The target is a bacterial CRISPR-associated protein, or possibly one domain of it. Its site is a mostly helical surface where aromatic and aliphatic side chains lie among acidic ones.

Target sequence: MNLDWLEGFADPYLKTPFGQGVFLGGIILGMVAKYQVNNDDDIDSAPMFKQIMFGKMQRRDLLRHLSRVPELLRAYDIPYNFYVQQLARKAGDLLLQGSGEMGVDGNFVFSVAFLNASEYFWRIFGRPEEEKLEDEERGE

Starting 64-residue minibinder: MVEYIAGNLALQVFIENDKVYLRIVNIATGSYADMNLYDESTKGKSLEEILEEYAKRLESILEA

A model of the two together, with the target as the first chain:
Amino acid sequence: MNLDWLEGFADPYLKTPFGQGVFLGGIILGMVAKYQVNNDDDIDSAPMFKQIMFGKMQRRDLLRHLSRVPELLRAYDIPYNFYVQQLARKAGDLLLQGSGEMGVDGNFVFSVAFLNASEYFWRIFGRPEEEKLEDEERGE
Amino acid sequence: MVEYIAGNLALQVFIENDKVYLRIVNIATGSYADMNLYDESTKGKSLEEILEEYAKRLESILEA
Repeated sequence: MNLDWLEGFADPYLKTPFGQGVFLGGIILGMVAKYQVNNDDDIDSAPMFKQIMFGKMQRRDLLRHLSRVPELLRAYDIPYNFYVQQLARKAGDLLLQGSGEMGVDGNFVFSVAFLNASEYFWRIFGRPEEEKLEDEERGE
Repeated sequence: MVEYIAGNLALQVFIENDKVYLRIVNIATGSYADMNLYDESTKGKSLEEILEEYAKRLESILEA
């Protein structure tokens, strides 16, 4: 799990723990949406996509969605299940660490991460060539 | 409507029902999200000026 690039953001919002939590949350929930529609171009029909109030999300909404990640990962057979659960926990911790808020800045960052989620997801975990990384997901 | 494209994303700024919106589009899939920019920070700015501000932010996010 490679998260070193999170320190490389020039954007002031993404330099904050809260902003990084929002970005990670966007990546995770965006991948949930992709797998809900089996990686097709129908992402607009994903239950996750329909449940998100783009542009109007608050911290509590994002935390609520993140709390459901363990069940969603299992339901849709999303790769790196154990490690994505750890990442969701980290995102939640970052969101609770300070007094940040989403507002316009957070909703922009969330939307960028959500809509471009696979670019960042594979940067974190690596694209499975032989699915060996799924085999390291041991009995959770 | 004005547009900026970087990487797999497009930003569009437009007015609808007397409100200023930012649209973020994934170019490969066509999926998008809209945000109402009702913040005082858009007051007195052209759509091009608003787009330029968000384009800078997008570039700073993609640069990592």

All structures and binding outcomes here are computational estimates, and none has been measured.

At the start, the binder lays a sheet and a helix against the site. Its Leu22, Ile24, Met35, Tyr54, Arg57 and Ile61 surround target Phe108, while its Leu9 and Leu58 meet target Val112. Binder Arg57 also forms salt bridges with target Asp11 and Asp105. Each variant makes its swaps in the incumbent, the best binder so far, and is compared with it.

With I24V and S60D, predicted affinity is much lower. Binder Ile24, on the third strand, rests against target Phe108 and Leu115, but the shorter valine meets target Phe49 and Phe54 in a shifted pose. On the binder helix, Asp60 only grazes target Ala10, and binder Leu9 and Asn26 lose their original partners. The contacts do not show which swap causes the shift.

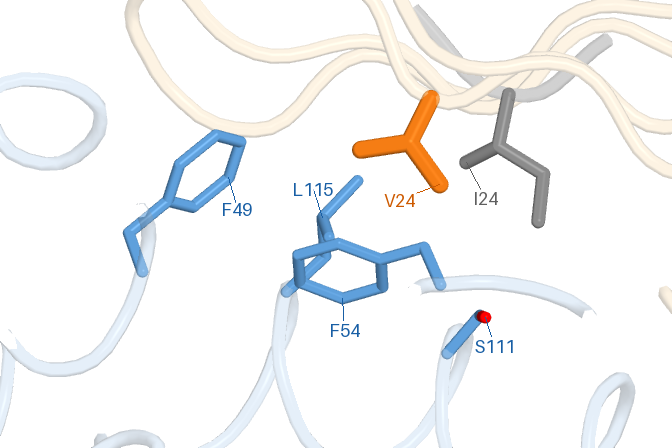
I24V near target Phe49, Phe54, Ser111 and Leu115, with the old binder laid onto the new pose; old side chains are gray, new ones orange and target residues blue. In every panel, a dashed line is a polar contact in that particular model; a bond that most other predictions lack is treated as absent in the text.

The pair L9S and L58E is predicted to be severely damaging, and no reliable pose emerges. In the incumbent, both leucines cover target Val112, one from the second strand and one from the helix. A small hydroxyl and a carboxylate probably make poor partners for that nonpolar spot, though their effects cannot be separated.

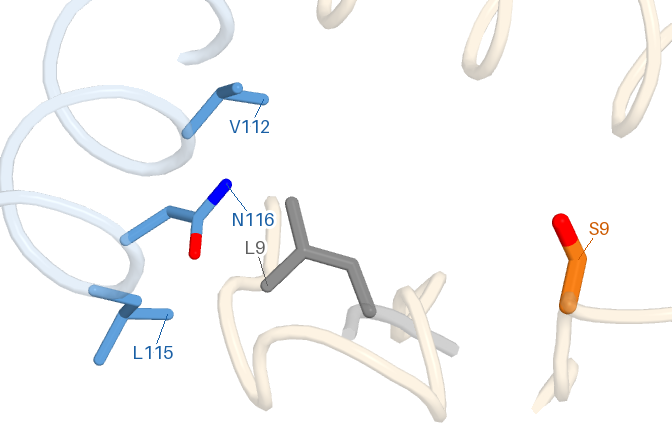
L9S laid onto the earlier pose, near target Val112, Leu115 and Asn116.

A28R with S41Q is computed to be favorable, and this variant becomes the incumbent. Neither original loop residue has a steady target contact. Now binder Gln41 reaches target Val104, as does binder Tyr38, while Arg28 brushes target Asp41. The longer side chains may extend the interface, with arginine suiting its acidic surroundings.

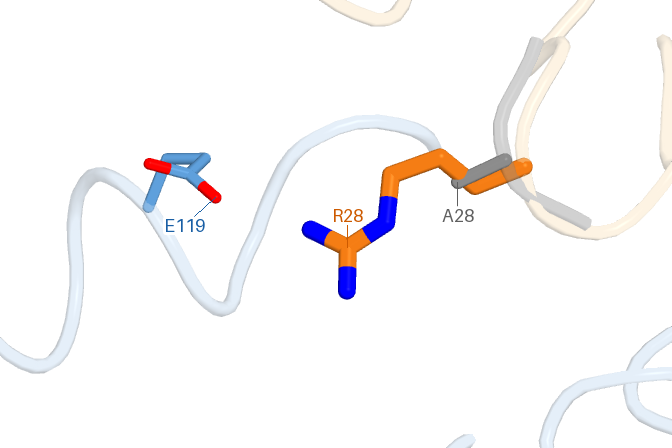
A28R beside target Glu119.

For L9D and I24M, the predicted effect is strongly negative. Binder Asp9 gives up the leucine's contacts with target Val112 and Asn116, and Met24 keeps target Leu115 but trades Phe108 for Phe54. The pose moves, and binder Asn26 loses its hydrogen bond to the target backbone. Both polar replacements at position 9 so far accompany large losses, suggesting a need for a hydrophobic side chain.

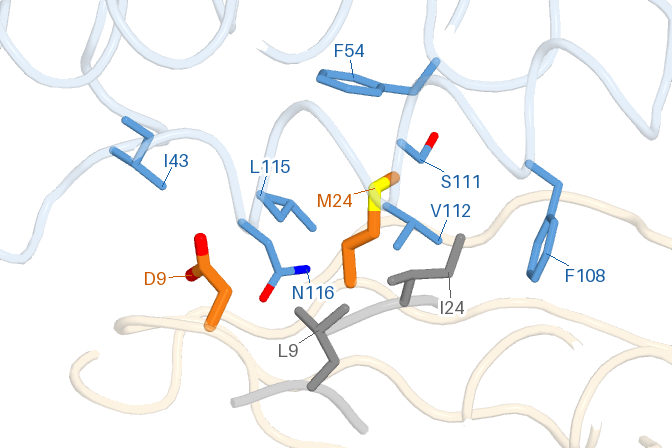
I24M and L9D among target Ile43, Phe54, Phe108, Val112, Leu115 and Asn116.

Combining L11I, A33L, L37T and Q41D is computed to be unfavorable. On the fourth strand, binder Leu33 adds target Phe49, Ser111 and Leu115 to the alanine's contact with Phe54. However, binder Asp41 and Thr37 draw away from target Val104, and Ile11 remains marginal. Binder Leu9 also loses target Val112, so the added bulk may come at the expense of existing packing.

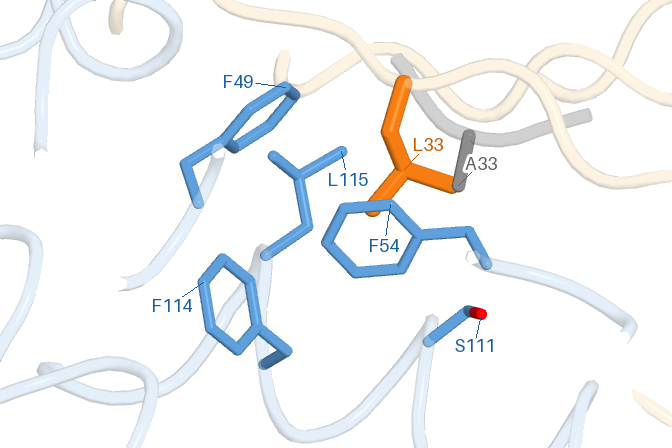
A33L among target Phe49, Phe54, Ser111, Phe114 and Leu115.

N36R plus S60D is predicted to be advantageous, and both swaps are carried forward. Binder Arg36, on the fourth strand, skims target Val104 just as the asparagine does. Asp60 settles against target Ala10, where the serine makes only light contact. That closer fit may help, and it shows that Asp60 is not harmful in every setting.

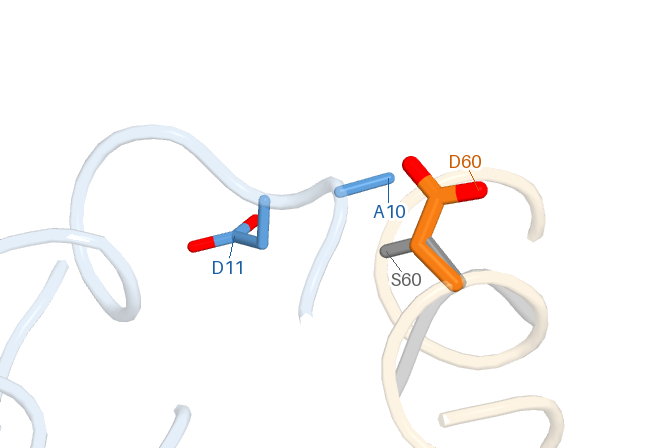
S60D beside target Ala10 and Asp11.

S31V and R36A leave predicted affinity about the same, so the incumbent stays. On the fourth strand, binder Val31 adds target Ile43 and Asp44 to the serine's contact with Phe49, while Ala36 has no steady partner. Binder Asn8 loses a hydrogen bond to target Asn116, and binder Asp60 nears the like charge of target Asp11. Gains and losses may cancel.

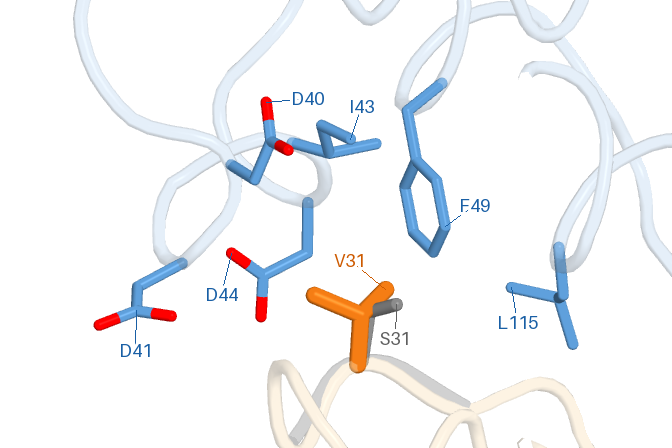
S31V near target Asp40, Asp41, Ile43, Asp44, Phe49 and Leu115.

The predicted effect of R57H with D60E, both on the helix, is negative. Binder His57 stays against target Phe108, but a single hydrogen bond to target Asp11 replaces the salt bridges to Asp11 and Asp105. Binder Glu60 also lies close to target Asp11. Removing a positive charge while extending a negative one probably suits this acidic patch poorly.

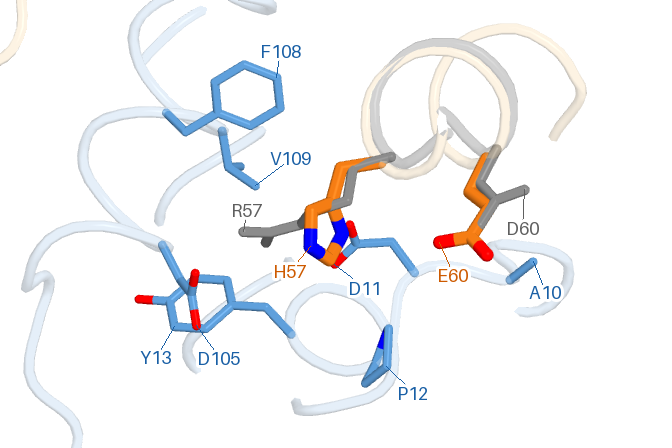
R57H and D60E near target Ala10, Asp11, Asp105 and Phe108.

A variant with N8I, S31M, D60W and L62T has far lower predicted affinity. Binder Ile8 touches target Asn116 but cannot keep the asparagine's side-chain hydrogen bond. Met31 spreads over target Ile43, Phe49 and Leu115, Trp60 covers target Ala10, Asp11 and Pro12, and Thr62 stays peripheral. Binder Leu9 loses target Val112, hinting that bulk at the edges disturbs the central fit.

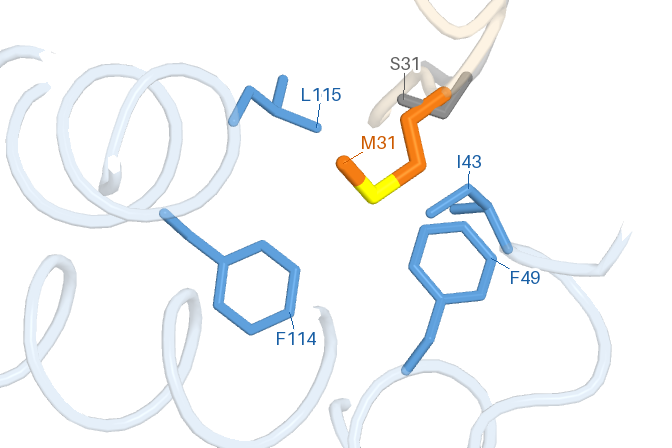
S31M among target Ile43, Phe49, Phe114 and Leu115.

L22I together with Y32L is computed to be highly unfavorable. Binder Leu22, on the third strand, sits against target Phe108, which the isoleucine scarcely reaches. Leu32 loses the tyrosine's faint contacts with target Phe49 and Leu115. Branching nearer the backbone may spoil the fit at position 22, although these modest contact changes do not fully explain so large a drop.

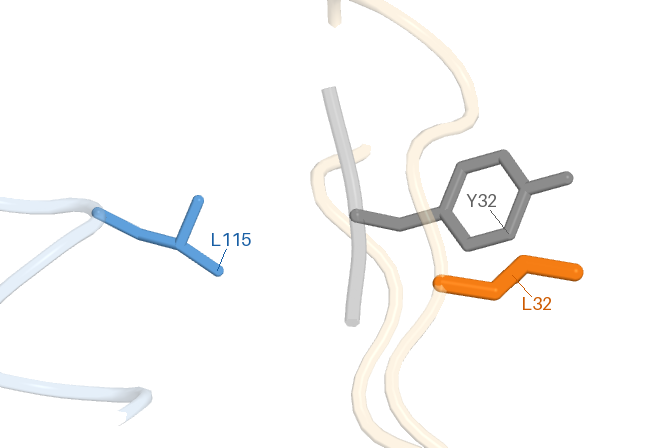
Y32L near target Leu115.

Predicted affinity is lower with Y32R and R57N. Binder Arg32 keeps the same light contacts as the tyrosine. The short, neutral Asn57, however, forms neither salt bridge and hardly reaches target Asp11 or Phe108. As with histidine, the loss of arginine's charge and reach is the likely cost.

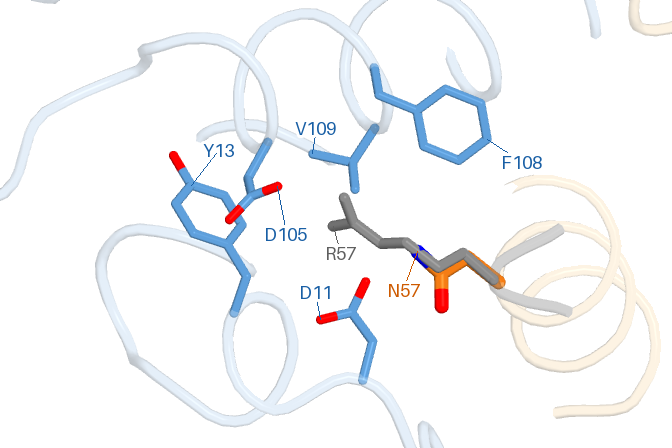
R57N near target Asp11, Tyr13, Asp105, Phe108 and Val109.

N8T with R36L is predicted to be damaging. In its loop, binder Thr8 preserves the hydrogen bond to target Asn116, and Leu36 skims target Val104 as the arginine does. The contacts offer no clear explanation.

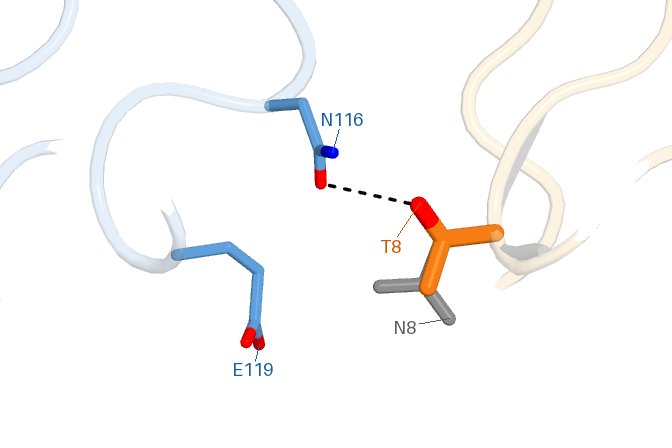
N8T beside target Asn116 and Glu119.

For R28D, S31I, Y32Q and D34Y, the predicted effect is sharply negative, with no dependable pose. In this incumbent, binder Arg28 forms a salt bridge with target Glu119, which an aspartate would be expected to repel. The other swaps remodel the fourth strand, which lies by target Phe49, Phe54 and Gly55. Charge reversal, a disturbed strand or both could be responsible.

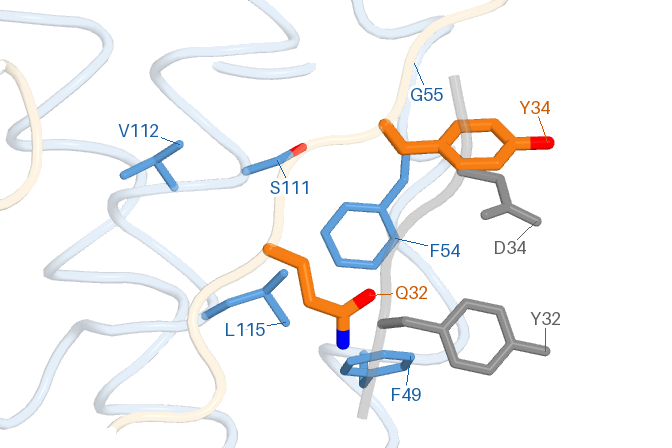
D34Y and Y32Q laid onto the earlier pose, near target Phe49, Phe54, Gly55 and Leu115.

I61V and L62P lower the predicted affinity. Binder Ile61 fills a hydrophobic pocket of target Phe9, Leu14, Phe23 and Val112, whereas Val61 lies against target Gly8 and forms a backbone hydrogen bond with it. Pro62 has no steady contact, and binder Ala64 loses target Phe9 and Arg123. Proline may distort the end of the helix while the smaller valine leaves the pocket unfilled.

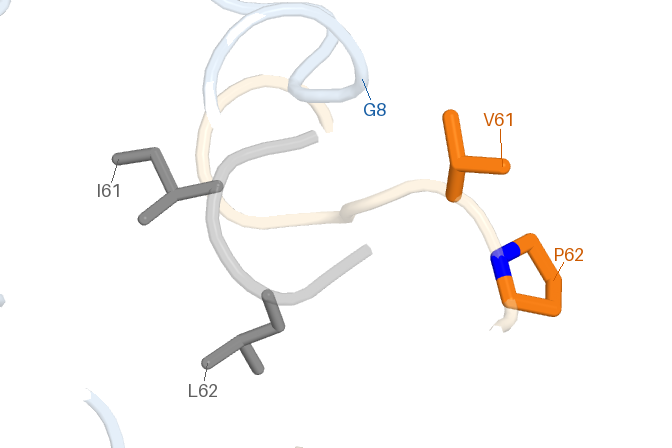
I61V and L62P by target Gly8, with the old binder laid onto the new pose.

T29N and R36Q are predicted to be tolerated, with no real gain, and are not kept. Binder Asn29 takes over the threonine's loop contact with target Asp40, and Gln36 remains at the fringe of target Val104. These polar exchanges appear to change little.

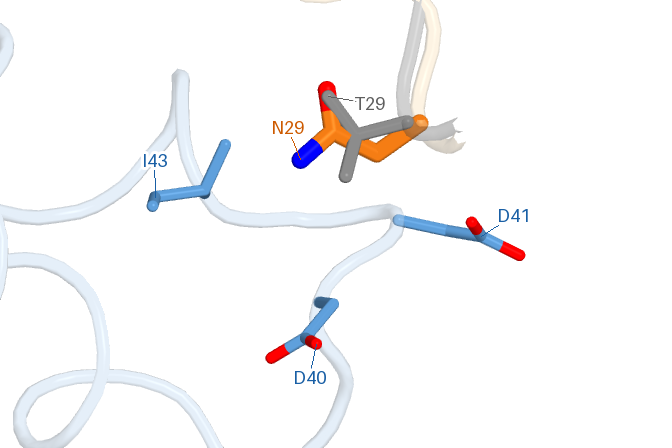
T29N near target Asp40, Asp41 and Ile43.

The set N17D, R28K, S31A and Y54F is computed to be neutral, leaving the incumbent in place. Binder loop position 17 has no steady contact either way, and Ala31 still meets target Phe49. Lys28 loses the salt bridge to target Glu119, while the binder's Phe54, on the helix, keeps target Phe108 and adds Val104. That packing may offset the lost bridge.

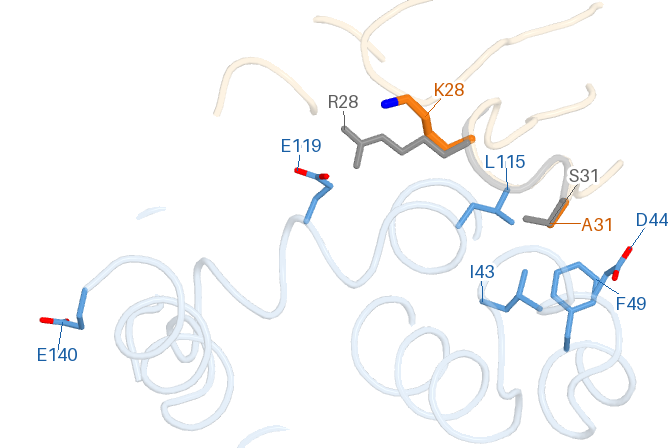
S31A and R28K near target Ile43, Asp44, Phe49, Leu115 and Glu119.

With T29N, D34E, Y54F and I61M, predicted affinity is higher, and the variant becomes the incumbent. Binder Met61 keeps target Leu14, Phe23 and Val112, exchanges Phe9 for Val109, and makes a backbone hydrogen bond to Tyr120. The binder's Phe54 again spans target Val104 and Phe108, while Asn29 and Glu34 make only glancing contacts. Flexible methionine plausibly fits the pocket better. T29N and Y54F each appear in a neutral variant, which points toward I61M without isolating it.

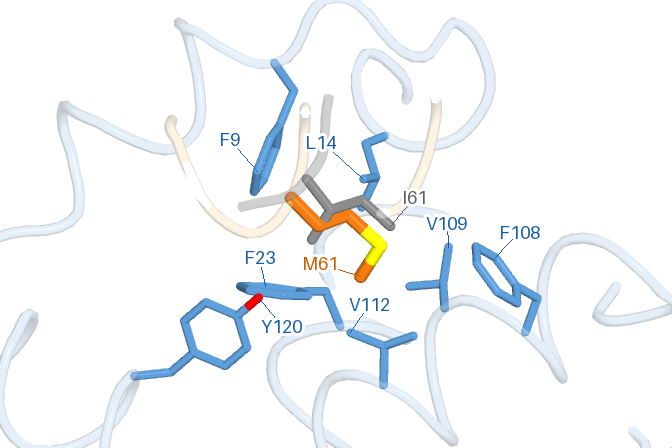
I61M among target Phe9, Leu14, Phe23, Val109, Val112 and Tyr120.

I24V, S31A, R36E and E63S leave predicted affinity essentially unchanged and are not adopted. Binder Val24 holds target Phe108 and Leu115 and adds Ser111, while Ala31 keeps target Phe49. Glu36 remains marginal, and Ser63 loses a faint contact with target Arg123. Valine can therefore fit at position 24, and the earlier large loss with I24V and S60D seems to depend on context.

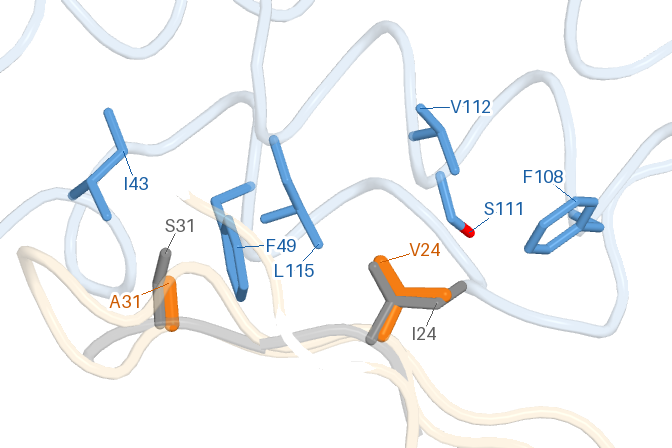
I24V and S31A near target Ile43, Phe49, Phe108, Ser111, Val112 and Leu115.

The best design carries A28R, T29N, D34E, N36R, S41Q, Y54F, S60D and I61M. Its interface is modelled with confidence, and its predicted affinity is far higher than at the start.

Final sequence: MVEYIAGNLALQVFIENDKVYLRIVNIRNGSYAEMRLYDEQTKGKSLEEILEEFAKRLEDMLEA

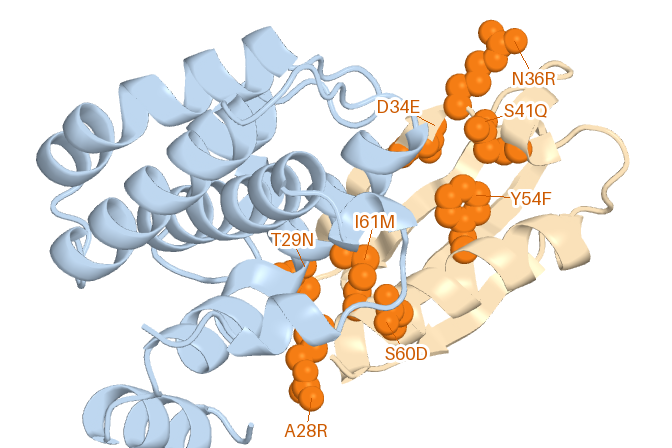
The final complex, with the target pale blue, the binder pale orange and side chains that differ from the start as orange spheres.

The predictions favor a binder that closely covers target Phe108, Val112 and Leu115 with hydrophobic side chains. That means leucine at binder positions 9, 22 and 58, isoleucine or sometimes valine at 24, Met35, and an aromatic ring at 54. Position 61 suits methionine or isoleucine, reaching toward target Leu14 and Phe23.

Around this core, the favored pattern has binder Arg57 bridging target Asp11 and Asp105, Asn26 bonding to the backbone of target Leu115, and Gln41 against target Val104. Binder Asp60 bonds to the backbone of target Ala10 and Asp11 despite the nearby like charge. Small residues suffice at binder positions 31 and 33, a positive charge suits 28, and 36 accepts varied side chains.

Since swaps always come in groups, the cautions are inferences. The predictions argue against polar residues at binder positions 9 and 58, isoleucine at 22, replacing Tyr32 or Arg57, an acid at 28, proline at 62, and extra bulk that pulls binder Leu9 off target Val112.